Q: The target is an MJ0042-type zinc finger domain-containing protein from Sphaerotilaceae.

Target sequence: MDVADGIRKRGFRKWYERELIQSHGHLVLTFLCAVGLFATFEVHSGSAPWSAQIADLGAVVLLSAVGVWSLRRYLYLLSHAEAIANQAVCPQCETYGRFGLVEDDPRRQQLKVRCRKCEHEWPIYD

Starting minibinder: NIALILLAFVQEYAQSLLNIVKKKKEEAEDEEDEEDEEELVEMAEGIVAFVQQVSPYVKSFIASR

Predicted starting complex, target first:
Amino acid sequence: MDVADGIRKRGFRKWYERELIQSHGHLVLTFLCAVGLFATFEVHSGSAPWSAQIADLGAVVLLSAVGVWSLRRYLYLLSHAEAIANQAVCPQCETYGRFGLVEDDPRRQQLKVRCRKCEHEWPIYD
Amino acid sequence: NIALILLAFVQEYAQSLLNIVKKKKEEAEDEEDEEDEEELVEMAEGIVAFVQQVSPYVKSFIASR
Repeated sequence: MDVADGIRKRGFRKWYERELIQSHGHLVLTFLCAVGLFATFEVHSGSAPWSAQIADLGAVVLLSAVGVWSLRRYLYLLSHAEAIANQAVCPQCETYGRFGLVEDDPRRQQLKVRCRKCEHEWPIYD
Repeated sequence: NIALILLAFVQEYAQSLLNIVKKKKEEAEDEEDEEDEEELVEMAEGIVAFVQQVSPYVKSFIASR
């Protein structure tokens, strides 16, 4: 769900909470990949049959690929949510997260929002 | 055995995330907020379930070696 739809349907704070949970789900997956990698390295034996060594190599490659992908998703989602949250403070009255969407401009990657307390409008860059 | 220690940390982390989200649902003041918080609880429960589903495979892998 993009930021404009999330703010329009649920408000900024509920969108932010959903993004945080989703980002932390990817972090958990990253941790599981790390567990698998440690487990593989702990049980690996250079004197084991070649089939076991091929399985260990396959596990390392797969877990590394999944883990890197999941870590990149976590960092992107968290960084994106924080970037929007840093702009979610009204520059006039300093009220956090209490605004409505006025306009969505995808070409400029910006959202125009209005503070519900002071009705000041400012852009949030996505 | 480092892998088993880390697995325990991951299980605890996922449960802590679920507990935090459940606490927020219990603090919901209206039905619209409660429905939104229920969705978050379902997401967190999925994370815990996935970790618990994977856990025996990790333990079996270590035990087989």

A: Every structure and outcome here is a computed prediction, and none comes from an experiment.

Q: What does F61M do in the binder?

A: It is predicted to bind worse than the starting design. F61, late in the binder's second helix, rests against target A39, T40 and V43, while methionine reaches only A39. The broad ring probably covers this patch better than a slim, flexible chain. F61 stays.

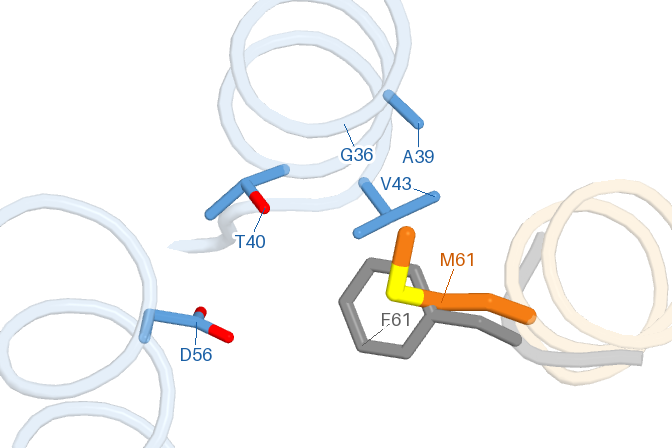
F61M beside target A39, T40 and V43, with the old side chain gray, the new one orange and target residues blue. Only one of the repeated predictions is pictured each time, with dashes for its possible hydrogen bonds; the description keeps to bonds found in a majority of the models.

Q: What about D36F?

A: The calculation favors it. In the second helix, binder D36 forms a salt bridge with target K14. Phenylalanine gives up that bridge but lies against target R10, K14 and E17. These charged residues have hydrocarbon stems, which plausibly make a good surface for a ring. The mutant becomes the running best.

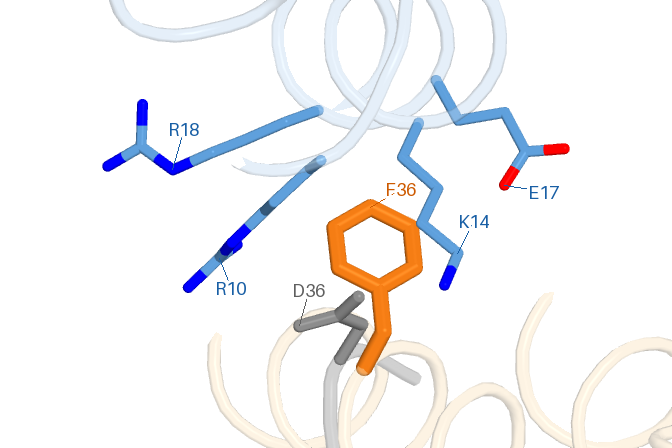
D36F with target R10, K14, E17 and R18.

Q: How does Y13H compare with that?

A: Predicted binding is reduced, so Y13 is kept. This tyrosine in the binder's first helix sits against target L27, V28 and F31. The smaller histidine only grazes target H24, L27 and V28, and leaves F31. Binder L17 picks up target I21 and H24, but binder L7 loses V35, so the cost may lie partly elsewhere along the helix.

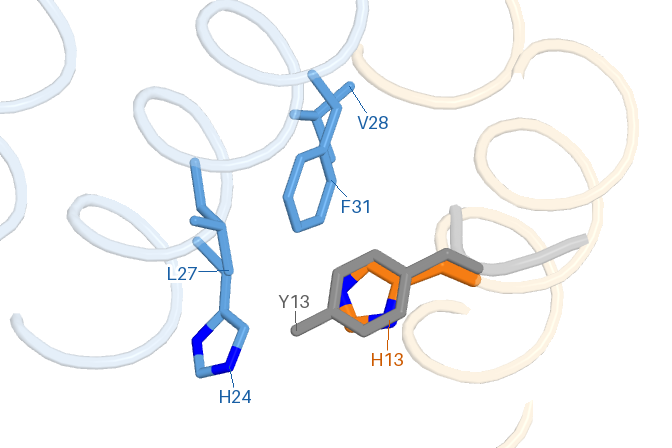
Y13H with target H24, L27, V28 and F31.

Q: And A3L?

A: It is a far poorer predicted binder and is dropped. Binder A3 nestles against target F38 and A39, with a backbone hydrogen bond to E42. Leucine keeps the packing, but binder positions 2 and 3 both lose their bonds to E42, while L6 loses target F38 and L7 loses V35. The extra bulk seems to pry the start of the first helix away.

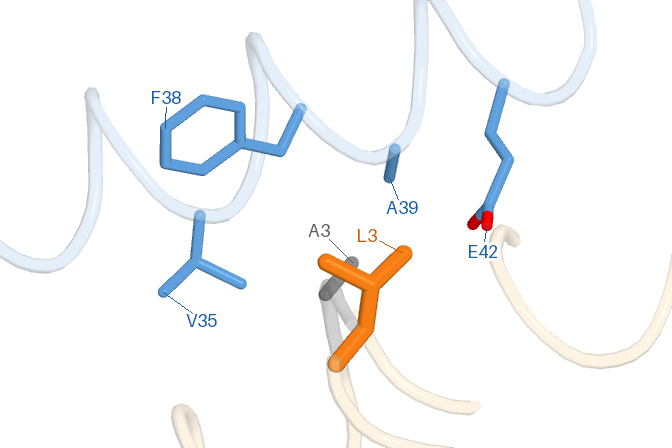
A3L with target V35, F38, A39 and E42.

Q: What happens with S64H?

A: Predicted binding is essentially unchanged. At this position, the end of the binder's second helix, neither serine nor histidine makes a lasting contact with the target, which probably explains the indifference. The running best keeps S64.

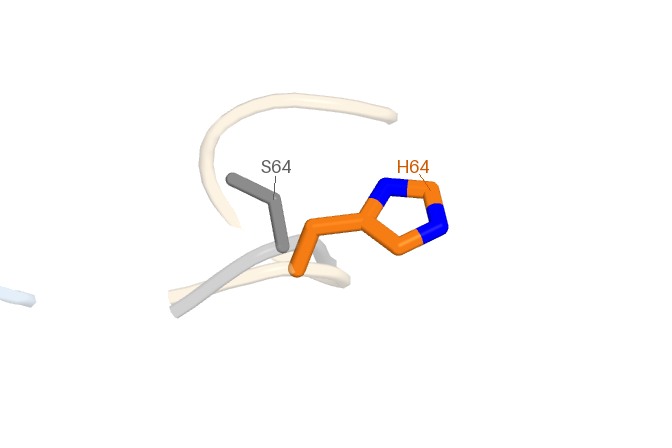
S64H, with no target residue near enough to draw.

Q: What about its neighbor, with R65M?

A: The calculation strongly disfavors it. R65, in the binder's terminal loop, leans on target V43 and forms a salt bridge with D56. Methionine preserves the V43 contact but has no charge to offer D56, making the lost bridge the likely cause. R65 stays.

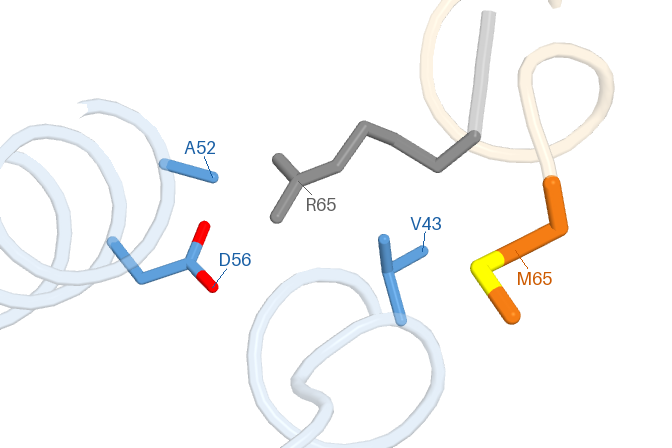
R65M with target V43, A52 and D56.

Q: How does L40E fare?

A: This mutant is predicted to bind worse and is set aside. L40, in the binder's second helix, lies against target R18. Glutamate gives up that packing and sits near target E17, where the like charges presumably repel. A new salt bridge from binder E37 to target K14 appears, but binder F9 loses target F31 and Y13 loses L27.

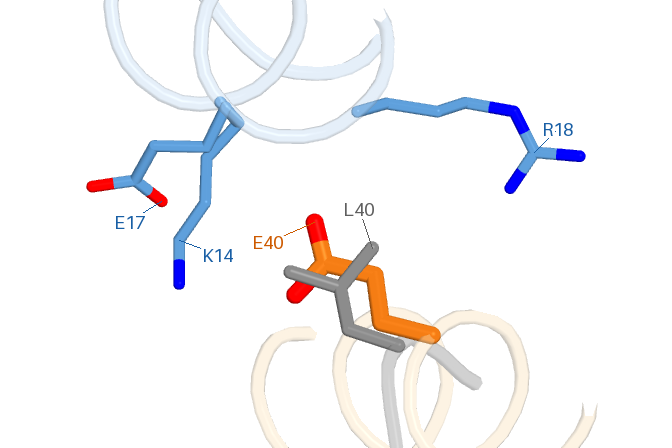
L40E with target K14, E17 and R18.

Q: What does F36D/V51T do?

A: It reduces predicted binding, and neither change is kept. Binder D36 bridges to target R10 and touches K14, but lacks the ring's contact with E17. Further along the second helix, V51 presses on target L32, whereas the more polar threonine only brushes V28 and L32. The earlier D36F result suggests that removing the ring contributes, but V51T's share is unknown.

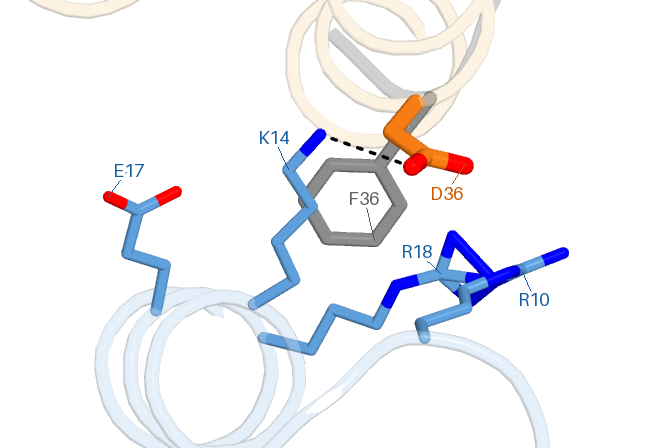
F36D with target R10, K14, E17 and R18.

Q: And I2V/Y13D?

A: Predicted binding stays about level, so the running best stands. Binder V2 keeps the backbone hydrogen bond to target E42 and adds contact with F38. Binder D13 trades tyrosine's packing against target L27, V28 and F31 for a hydrogen bond to H24, which binder L17 now touches too. These gains may offset the missing ring, though the two changes cannot be separated. Despite Y13H, tyrosine does not appear indispensable.

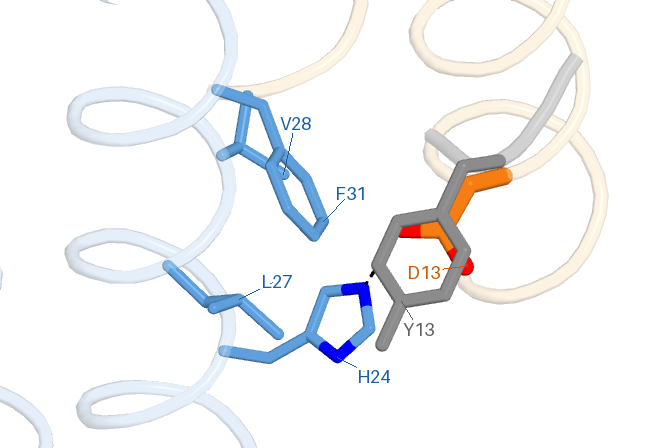
Y13D with target H24, L27, V28 and F31.

Q: What is the effect of V10T?

A: The calculation has no clear preference, and V10 stays. In the binder's first helix, both residues contact target F31 and L32. Threonine has nearly valine's shape, which may let it fill the same space despite its hydroxyl.

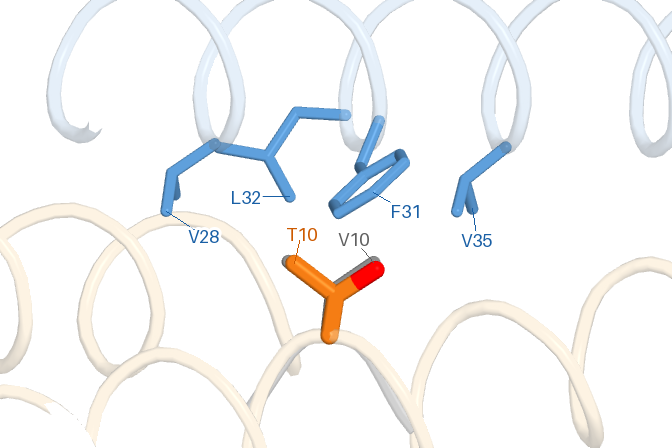
V10T with target V28, F31, L32 and V35.

Q: How about A3K/F36Y?

A: Predicted binding is sharply reduced, and both changes are discarded. Beforehand, binder A3 fits against target F38 and A39, and F36 against target R10, K14 and E17. The mutant cannot be placed reliably on the target, so its contacts are unknown. Crowding by lysine would agree with A3L, but the tyrosine could also contribute.

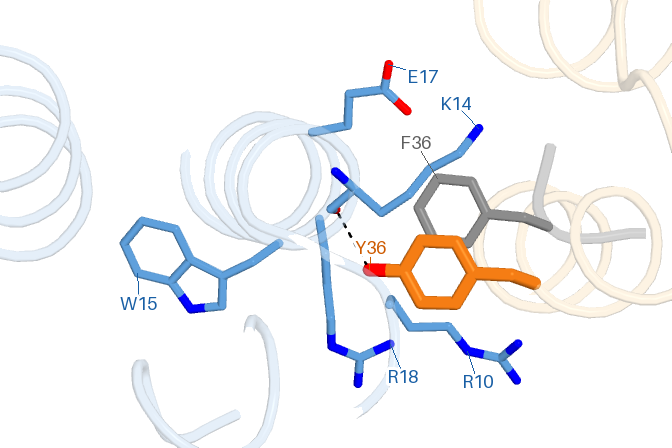
F36Y with target R10, K14, W15, E17 and R18.

Q: What does I2P do?

A: It gives a better predicted binder, which becomes the running best. Binder I2 makes a backbone hydrogen bond to target E42; proline, having no backbone NH, rests against E42 instead. That exchange alone does not explain the gain. Proline often suits the first turn of a helix, so it may steady this end of the binder.

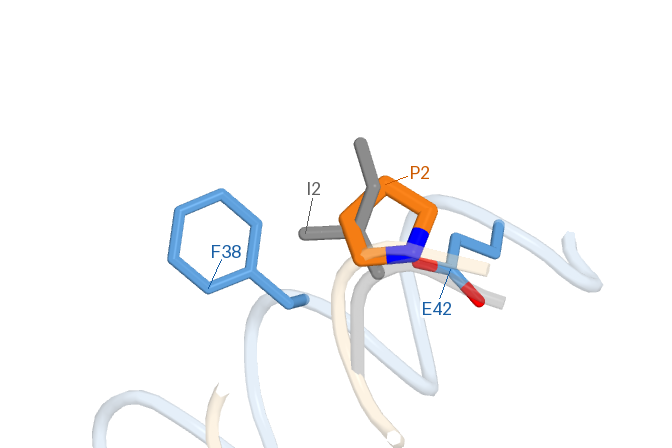
I2P with target F38 and E42.

Q: And N1P/L40M?

A: Predicted binding is improved, and both changes join the running best. At the binder's N-terminus, asparagine and proline alike only skim target E42. Binder L40 touches target R18, while methionine extends across E17, R18 and I21. Its longer, uncharged chain is a plausible source of the gain, but neither change appears alone, so neither can take the credit.

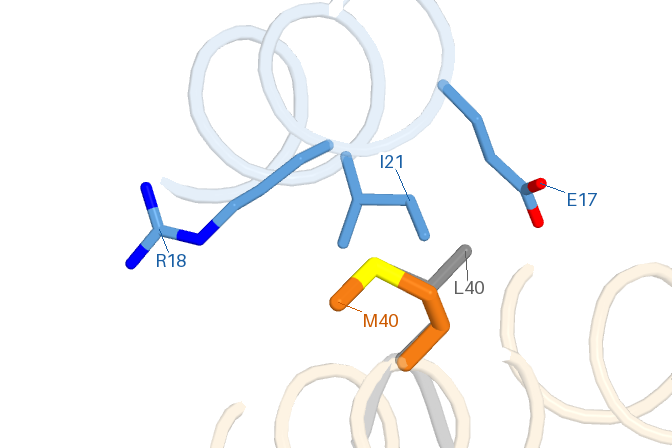
L40M with target E17, R18 and I21.

Q: What happens with L7D?

A: There is little difference in predicted binding, and L7 is retained. Both residues touch target V35 from the binder's first helix, and binder I62 gains contact with target V43. A charge beside a nonpolar residue is often costly, so this position may be partly open to water.

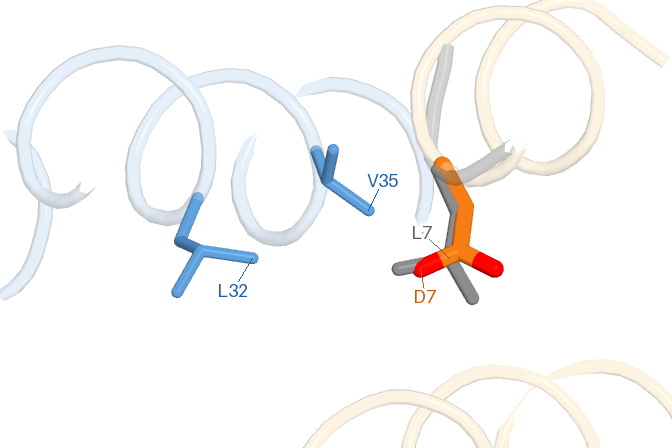
L7D with target L32 and V35.

Q: How does R65Y compare?

A: It is disfavored by the calculation, so R65 remains. Tyrosine keeps the binder's tail against target V43 but loses the salt bridge to D56, and binder M43 also slips off target R18. As with methionine, packing alone seems unable to replace the positive charge.

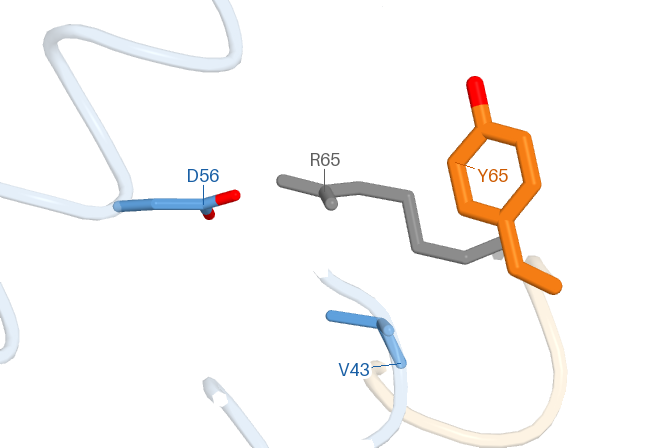
R65Y with target V43 and D56.

Q: What about E37D?

A: This mutant is predicted to bind much worse and is not kept. E37, in the binder's second helix, sits near the like-charged target E17. The shorter aspartate bridges to target R18, as does binder E39, which looks helpful locally. However, binder K24 loses its packing and salt bridge with target E17, and binder D33 loses its bridge to K14. Those losses may outweigh the new pairings.

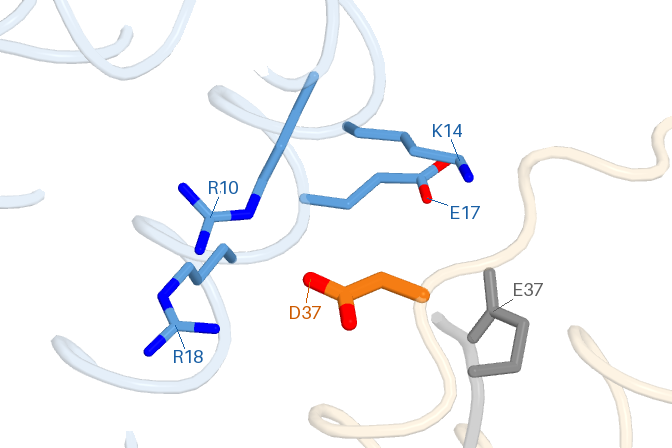
E37D with target R10, K14, E17 and R18.

Q: Which design comes out best overall?

A: The one carrying N1P/I2P/D36F/L40M. It is predicted to bind far better than the start, with a confidently modelled interface.

Final sequence: PPALILLAFVQEYAQSLLNIVKKKKEEAEDEEDEEFEEEMVEMAEGIVAFVQQVSPYVKSFIASR

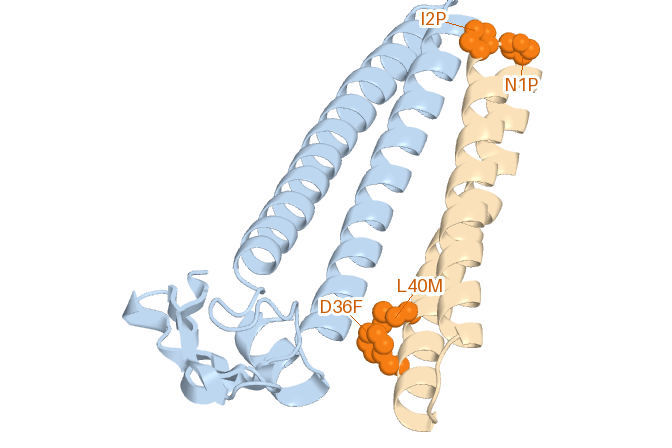
The whole final complex, with the target pale blue, the binder pale orange and side chains that differ from the start as orange spheres.

Q: What does this target want from a binder?

A: The predictions favor two helices laying mostly nonpolar side chains along the target from I21 to V43. Binder L6, F9, V10, Y13, I47, F50 and V51 cover the middle, around target V28, F31, L32 and V35. Near target A39, they favor a small alanine at binder position 3 and phenylalanine at 61. Proline suits position 2, and arginine at 65 pairs with target D56.

On the target's charged stretch of R10, K14, E17 and R18, they favor uncharged packing from binder F36 and M40, the latter supported only together with P1. Salt bridges from binder K24, D33 and E39 flank these contacts, and glutamate is preferred to aspartate at 37.

The predictions argue against bulk at binder position 3, histidine at 13, acidic residues at 36 or 40, methionine at 61 and loss of the charge at 65. They tolerate aspartate at 7, threonine at 10 and histidine at 64, without a clear gain.